# A nanobody against a DinB family protein from Bacteroidota

This site on a DinB family protein from Bacteroidota posed a mixed chemical problem. Aromatic side chains on its helices and loops offered surface to bury, but they lay among charged groups and a stretch of backbone needing hydrogen-bond partners. All structures and binding effects described here were predicted by computation, not measured.

Target sequence: MNNLLKFQYQLVKESRAVVLRYLELQVQDDLLKGVDTFNGKSIAFMMVHVANTYIAWVGNFALAMQRPYYTESEFTMVAQLRTIFKDVDLIMEQFITGFATDTMRAVKGYKWADQYIETDAYSIFTHVLTHEFHHKGQIMTMGRLLGHTPPDTDVMRF

Starting nanobody: QVQLQESGGGLVQAGGSLRLSCAASGRTSSIALMGWFRQAPGKEREFVTAISWSDGSTNYADSVKGRFTISRDNAKNTAYLQMNSLKPEDTAVYYCAGHKDFFVRRRDDLDYWGQGTQVTVSS

Predicted structure:
Amino acid sequence: MNNLLKFQYQLVKESRAVVLRYLELQVQDDLLKGVDTFNGKSIAFMMVHVANTYIAWVGNFALAMQRPYYTESEFTMVAQLRTIFKDVDLIMEQFITGFATDTMRAVKGYKWADQYIETDAYSIFTHVLTHEFHHKGQIMTMGRLLGHTPPDTDVMRF
Amino acid sequence: QVQLQESGGGLVQAGGSLRLSCAASGRTSSIALMGWFRQAPGKEREFVTAISWSDGSTNYADSVKGRFTISRDNAKNTAYLQMNSLKPEDTAVYYCAGHKDFFVRRRDDLDYWGQGTQVTVSS
Repeated sequence: MNNLLKFQYQLVKESRAVVLRYLELQVQDDLLKGVDTFNGKSIAFMMVHVANTYIAWVGNFALAMQRPYYTESEFTMVAQLRTIFKDVDLIMEQFITGFATDTMRAVKGYKWADQYIETDAYSIFTHVLTHEFHHKGQIMTMGRLLGHTPPDTDVMRF
Repeated sequence: QVQLQESGGGLVQAGGSLRLSCAASGRTSSIALMGWFRQAPGKEREFVTAISWSDGSTNYADSVKGRFTISRDNAKNTAYLQMNSLKPEDTAVYYCAGHKDFFVRRRDDLDYWGQGTQVTVSS
């Protein structure tokens, strides 16, 4: 079980590495440009949002780490994005390791101080991985709208 | 180590508007979530609205959607609540609250609370 989750997250990291290389080599300074059809949000904003979602659901909700969130305006280069995703990777390693000891443990709380949530570690794992891929699609579209043809970022790439 | 101070409450006629402010001071860099709760006489305190400090996204109770708008000014560490089309049932003490996390373990167990400001809507 633990090896399967490690393997799945490894595939996600490999796809993310392709995204980060595309941002570094092709998108470059357009990383910070607002895209009108995305309410003026930038690619940098979306990347930080993905990282904060891992922190929120895994680090803070599941693991109770009380980690601060990143603020988009503090990140202007891909190297900084690589650094925050290394932090995310460490959180996910701790989560996956703890997953093997209590995979069905209920996680309870109030999202927004309002919406009652009762879920489990497996659902949280699935949520953050699929959430990243949801926004990866948007990020690739934003890159294309800014004039940068995106690469294949699927998990299965040949 | 975070202090919250509400202002802007008062008396207003039904259909009117008020704007509440909540200024945060102290170790404000730890705040992830800010919002308002309210408590009417004889009722339990209820959620009104919240804003994420990191990305500005918002959540509203159904009873205030379309009438109330939460916003933030991160430079001033201040959240604002614009209350429009006020109704007598909006009469309550409004409490600003702040939390170090996006998730709360129990509904009313936020880290920081203001002292409250009275909003009274007359018919």

Numbering is sequential along each chain. At the start, the nanobody's CDR3 paired with the backbone of target Y110 and W112, while CDR1 and CDR2 gathered around the W112 ring. Each design was compared with its parent, the best design up to that point.

## Design 1: L33F

L33F, in CDR1, was predicted to be tolerated, with no real gain. Leucine and phenylalanine both lay against target W112, and either hydrophobic side chain apparently sufficed. The parent was kept.

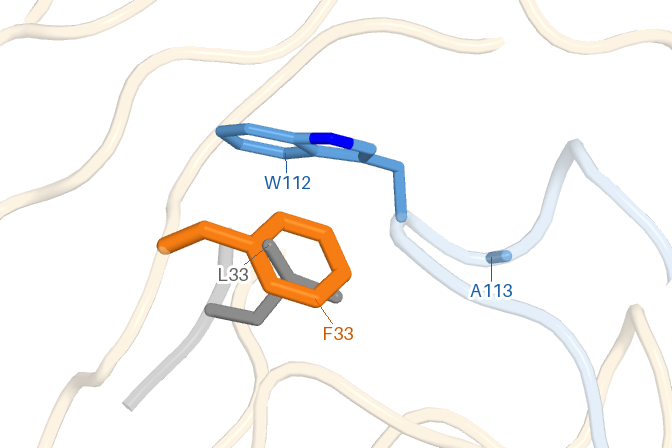
L33F beside target W112 and A113, with the old side chain in gray, the new one in orange and target residues in blue. Throughout, dashed lines are the polar contacts of just the one model drawn; a bond that most other predictions lack is treated as absent in the text.

## Design 2: D101S/F102I/R107N

D101S/F102I/R107N ranked far worse and was discarded. In the parent's CDR3, D101 hydrogen-bonded to target N60 and Y69, F102 rested on target K111 and W112, and R107 formed a salt bridge with target D114. The variant could not be placed reliably on the target, and the loss could not be assigned to one substitution.

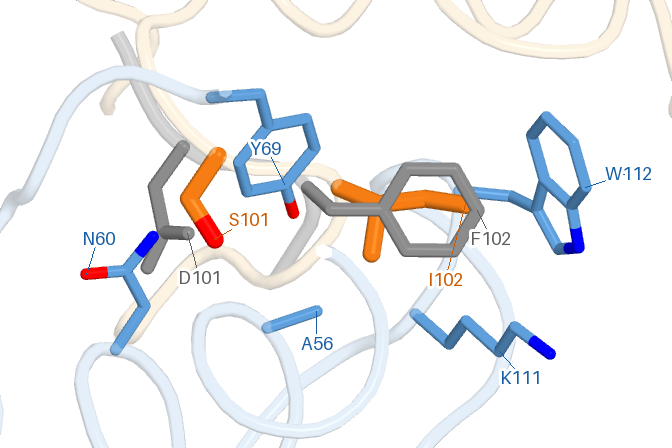
F102I and D101S with target A56, N60, Y69, K111 and W112.

## Design 3: L33F/D55W/R106E

L33F/D55W/R106E came out ahead in the prediction and became the parent. In CDR2, D55 had touched only target F45, whereas tryptophan spread across K41, F45, M46, H49 and H135. A broad ring plausibly suited this largely helical patch better than a small carboxylate. Binder S54 also gained a hydrogen bond to target E72.

F33 stayed on target W112, and CDR3 position 106 only grazed target Y110 with either charge. D55W was thus the likeliest contributor, although it was not tested alone.

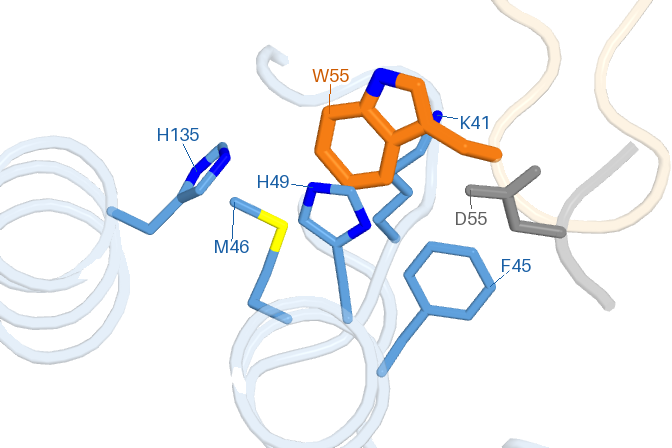
D55W with target K41, F45, M46, H49 and H135.

## Design 4: I51V/S54I/R107L

I51V/S54I/R107L was a much poorer predicted binder and was dropped. L107 lay against target Y110 and A113 but could not replace arginine's salt bridge and hydrogen bond to D114. In CDR2, I54 traded the bond to target E72 for contact with Y69, and binder W55 lost part of its patch. Position 51 remained peripheral. Lost polar pairing and poorer seating of W55 may both have mattered.

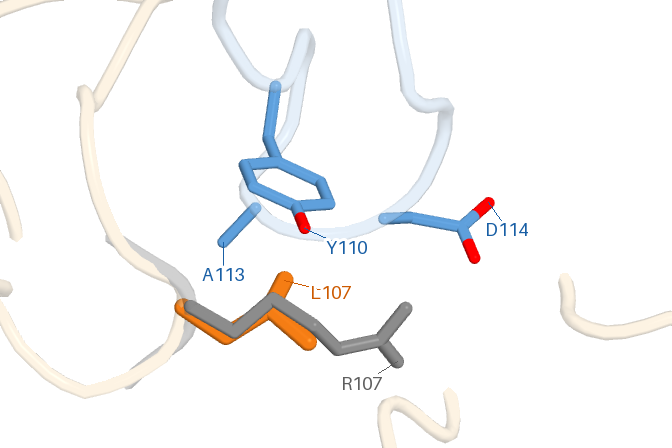
R107L with target Y110, A113 and D114.

## Design 5: S52A/N59Y

S52A/N59Y, both in CDR2, ranked better and was carried forward. Like asparagine, Y59 touched target W112 and hydrogen-bonded to D114, but its ring also lay against D114 and Q115. A52 kept serine's contact with target W112 while shedding a hydroxyl, which may have suited that aromatic neighbor. Either change could have supplied the gain.

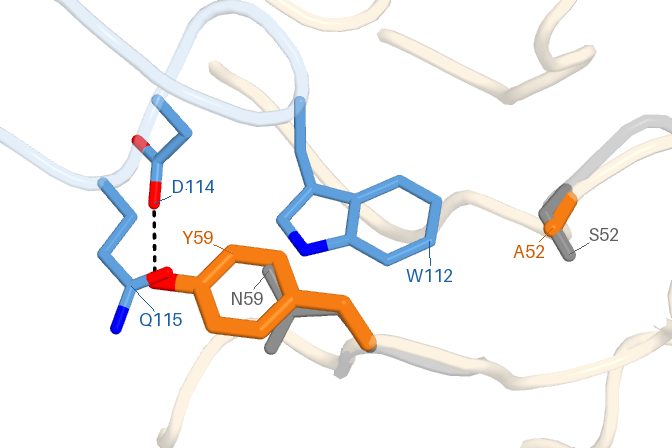
N59Y and S52A with target W112, D114 and Q115.

## Design 6: W55D/D101N/V104F

W55D/D101N/V104F was predicted to be severely damaging, and the parent stood. It removed the tryptophan from the helical patch, neutralized the partner of target N60 and Y69, and put a bulky ring where valine had met target A113. No dependable binding arrangement emerged to show which mattered most.

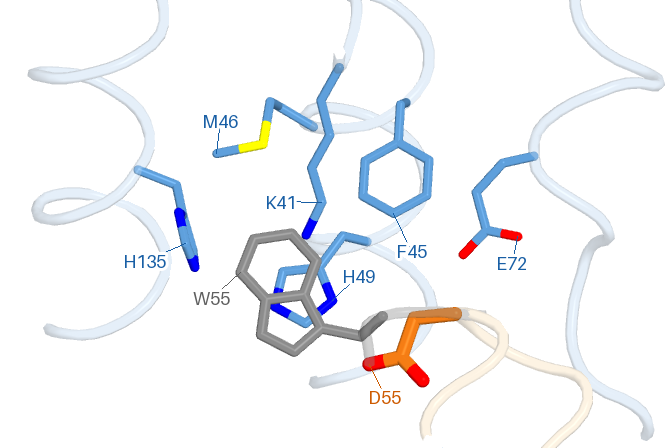
W55D with target K41, F45, M46, H49, E72 and H135.

## Design 7: D108Y

D108Y, in CDR3, was expected to help and gave the next parent. Aspartate had only brushed target A113. Y108 made a main-chain hydrogen bond with that residue and rested its ring on target D114. Since any residue has a backbone, the new bond probably reflected better seating of the loop. Removing a negative charge near target D114 may also have contributed.

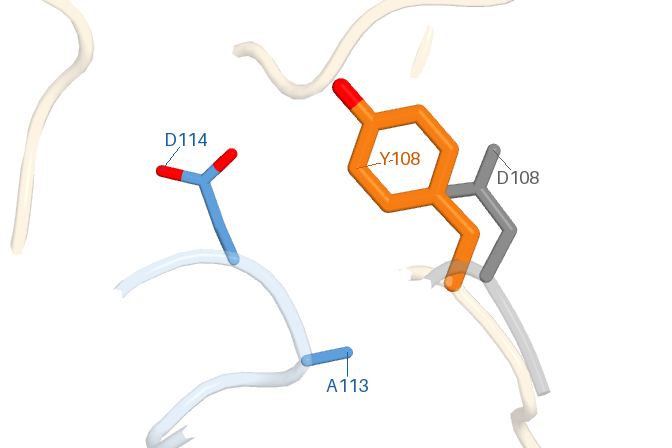
D108Y with target A113 and D114.

## Design 8: S54A

S54A left the ranking essentially unchanged and was not adopted. Alanine gave up the hydrogen bond to target E72 and only skimmed F45 and E72. That bond evidently added little, as often happens when water can take a hydroxyl's place.

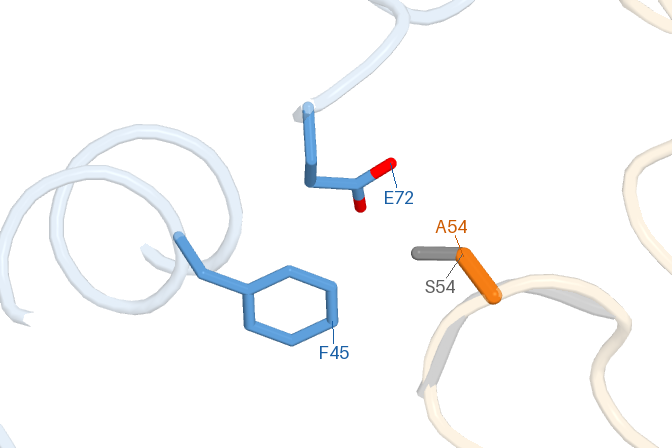
S54A with target F45 and E72.

## Design 9: I51V

I51V came out level with the parent, which was retained. Both side chains made only glancing contact with target W112. With I51V and the loss of the E72 bond each tolerated alone, suspicion for design 4 shifted to R107L or the bulk of I54.

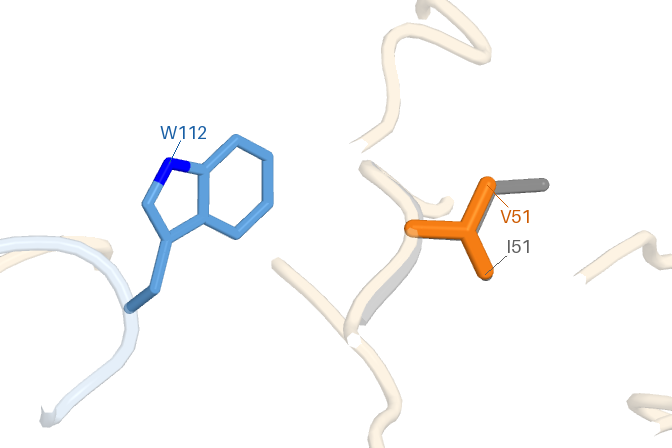
I51V beside target W112.

## Design 10: A52V/S54A/Y59L

A52V/S54A/Y59L fell far behind in the prediction and was set aside. V52 and L59 both touched target W112, but leucine lacked tyrosine's contacts with D114 and Q115. Binder D101 also lost its bond to target N60. As S54A alone had been neutral, the branched residues were the likelier cause, perhaps by crowding the target's tryptophan.

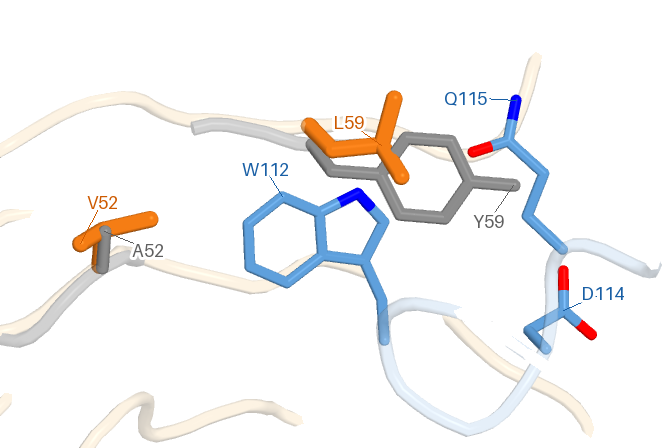
Y59L and A52V with target W112, D114 and Q115.

## Design 11: Y59L/F102N

Y59L/F102N ranked worse and was not kept. N102 preserved the main-chain pairing with target W112 and added hydrogen bonds to W112 and Y69. However, L59 again lost target D114 and Q115, binder V104 left target A113, and binder Y108 lost its backbone bond. The new polar contacts apparently did not offset the missing rings and loosened loop.

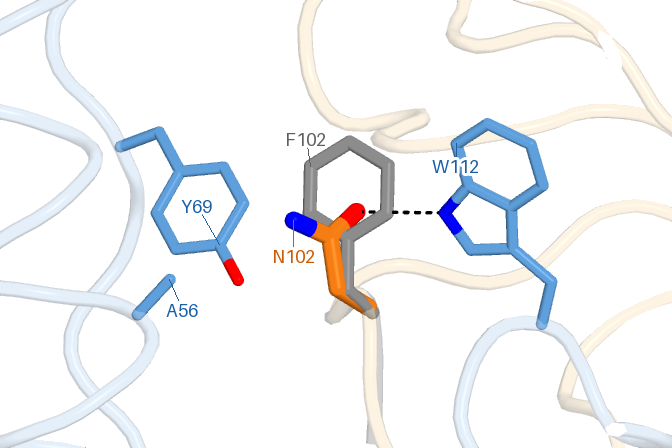
F102N with target A56, Y69 and W112.

## Design 12: F33S/R107Y

F33S/R107Y was expected to hurt badly, so the parent remained. Y107 kept contact with target Y110 but had no charge to pair with D114. S33 hydrogen-bonded to target W112, yet binder A52 and Y59 lost touch with that ring, and Y59 lost its bond to target D114. Both the salt bridge and the hydrophobic enclosure had been disturbed, and either could explain the drop.

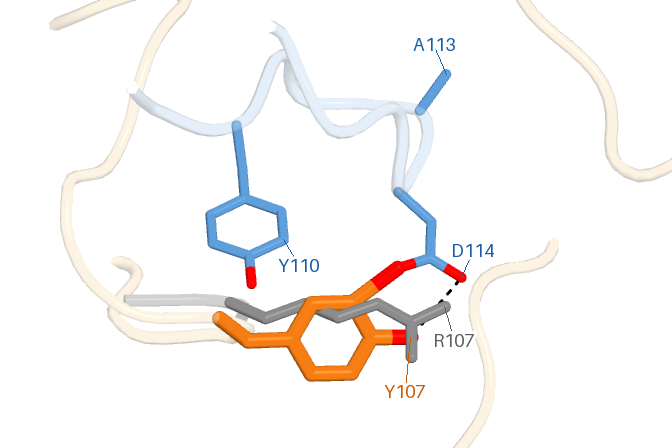
R107Y with target Y110, A113 and D114.

## Design 13: V104E

V104E was a poorer predicted binder and was rejected. The main-chain bond to target Y110 survived, but the contact with A113 disappeared. Glutamate was probably a poor partner for that methyl group, and it brought negative charge toward the segment carrying target D114.

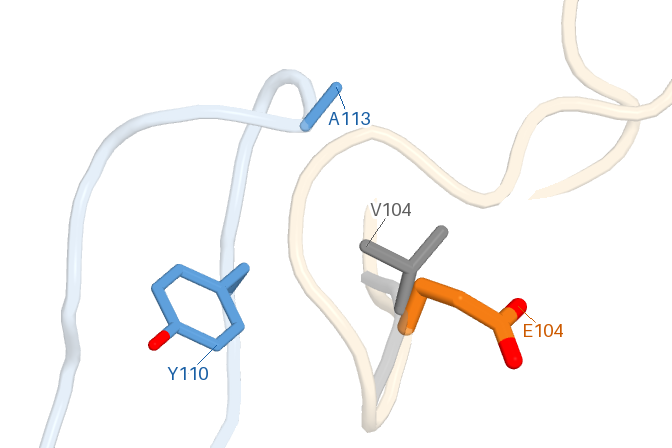
V104E with target Y110 and A113.

## Design 14: F33L/W55D/Y59N

F33L/W55D/Y59N, three reversions to starting residues, ranked far below the parent and went no further. D55 retained only target F45 from the helical patch, and binder S54 lost its bond to target E72. L33 and N59 still touched target W112, though N59 did not reach D114 or Q115. Given the neutral exchange in design 1, the loss more likely arose in CDR2.

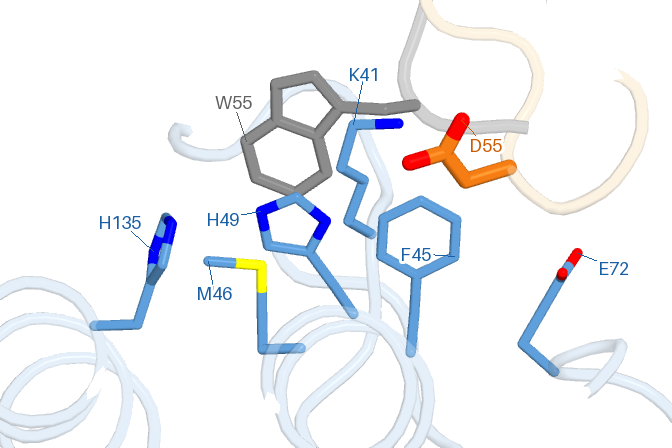
W55D with target K41, F45, M46, H49, E72 and H135.

## Design 15: F103Y/V104A

F103Y/V104A came out behind in the prediction and was abandoned. Binder F103 had nestled among target A56, W57, F61 and K111. Tyrosine lost the A56 contact, and binder D101 lost its bond to target N60, suggesting that the hydroxyl fitted poorly in this mostly nonpolar pocket. A104 kept valine's contacts with target Y110 and A113, although its smaller size may also have cost something.

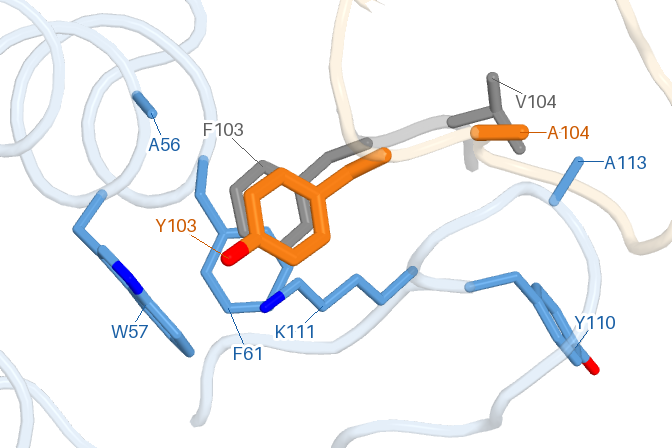
F103Y and V104A with target A56, W57, F61, Y110, K111 and A113.

## Design 16: W55F/Y108T

W55F/Y108T was predicted to be damaging and did not replace the parent. F55 reached the same target residues as tryptophan, whereas T108 made no consistent contact, giving up target A113 and D114. Together with design 7, this pointed to position 108, though a cost from the smaller ring at 55 remained possible.

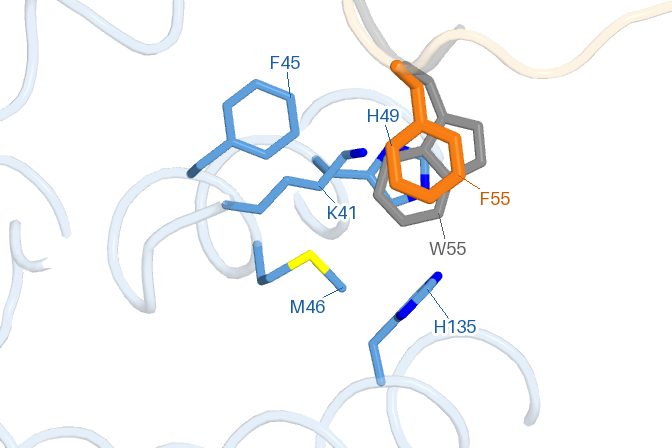
W55F with target K41, F45, M46, H49 and H135.

## Design 17: Y59A

Y59A ranked about the same as the parent, which was kept. Alanine still touched target W112 but lost D114 and Q115, while binder R107 gained a hydrogen bond to the backbone of target D114, perhaps in compensation. The tyrosine was therefore dispensable here, and its lost contacts alone were unlikely to explain designs 10, 11 and 14. This also cautioned against crediting design 5 to N59Y.

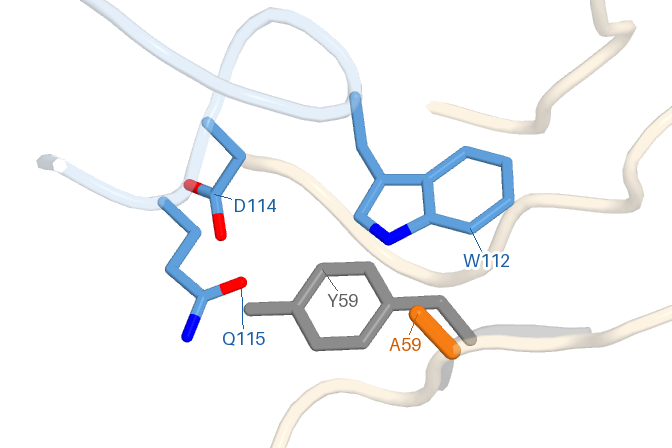
Y59A with target W112, D114 and Q115.

## The best design and what the target favored

Design 7 was the best overall, carrying L33F/S52A/D55W/N59Y/R106E/D108Y. It ranked far better than the start, and its interface was predicted with confidence.

Final nanobody: QVQLQESGGGLVQAGGSLRLSCAASGRTSSIAFMGWFRQAPGKEREFVTAIAWSWGSTYYADSVKGRFTISRDNAKNTAYLQMNSLKPEDTAVYYCAGHKDFFVRERYDLDYWGQGTQVTVSS

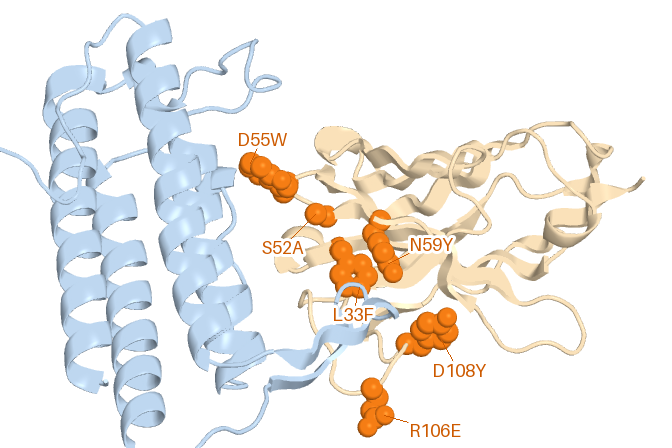
The final complex, with the target in pale blue, the binder in pale orange and side chains that differ from the start as orange spheres.

The predictions favored a CDR3 paired with the target backbone at Y110, W112 and A113, through binder positions 104, 102 and 108. Single substitutions supported tyrosine over aspartate at 108 and valine over glutamate at 104, arguing against acidic side chains beside target A113 and D114.

Evidence from combined substitutions favored a large aromatic at binder 55 for the patch around target F45, phenylalanines at 102 and 103, aspartate at 101 for target N60 and Y69, and arginine at 107 for target D114. Around target W112, the better-ranked designs had leucine or phenylalanine at binder 33 and a small residue at 52. Binder positions 51, 54 and 59 each tolerated a smaller side chain. The predictions discouraged combinations that removed the salt bridge, put branched residues at 52, 54 or 59, or traded hydrophobic packing for extra hydrogen bonds.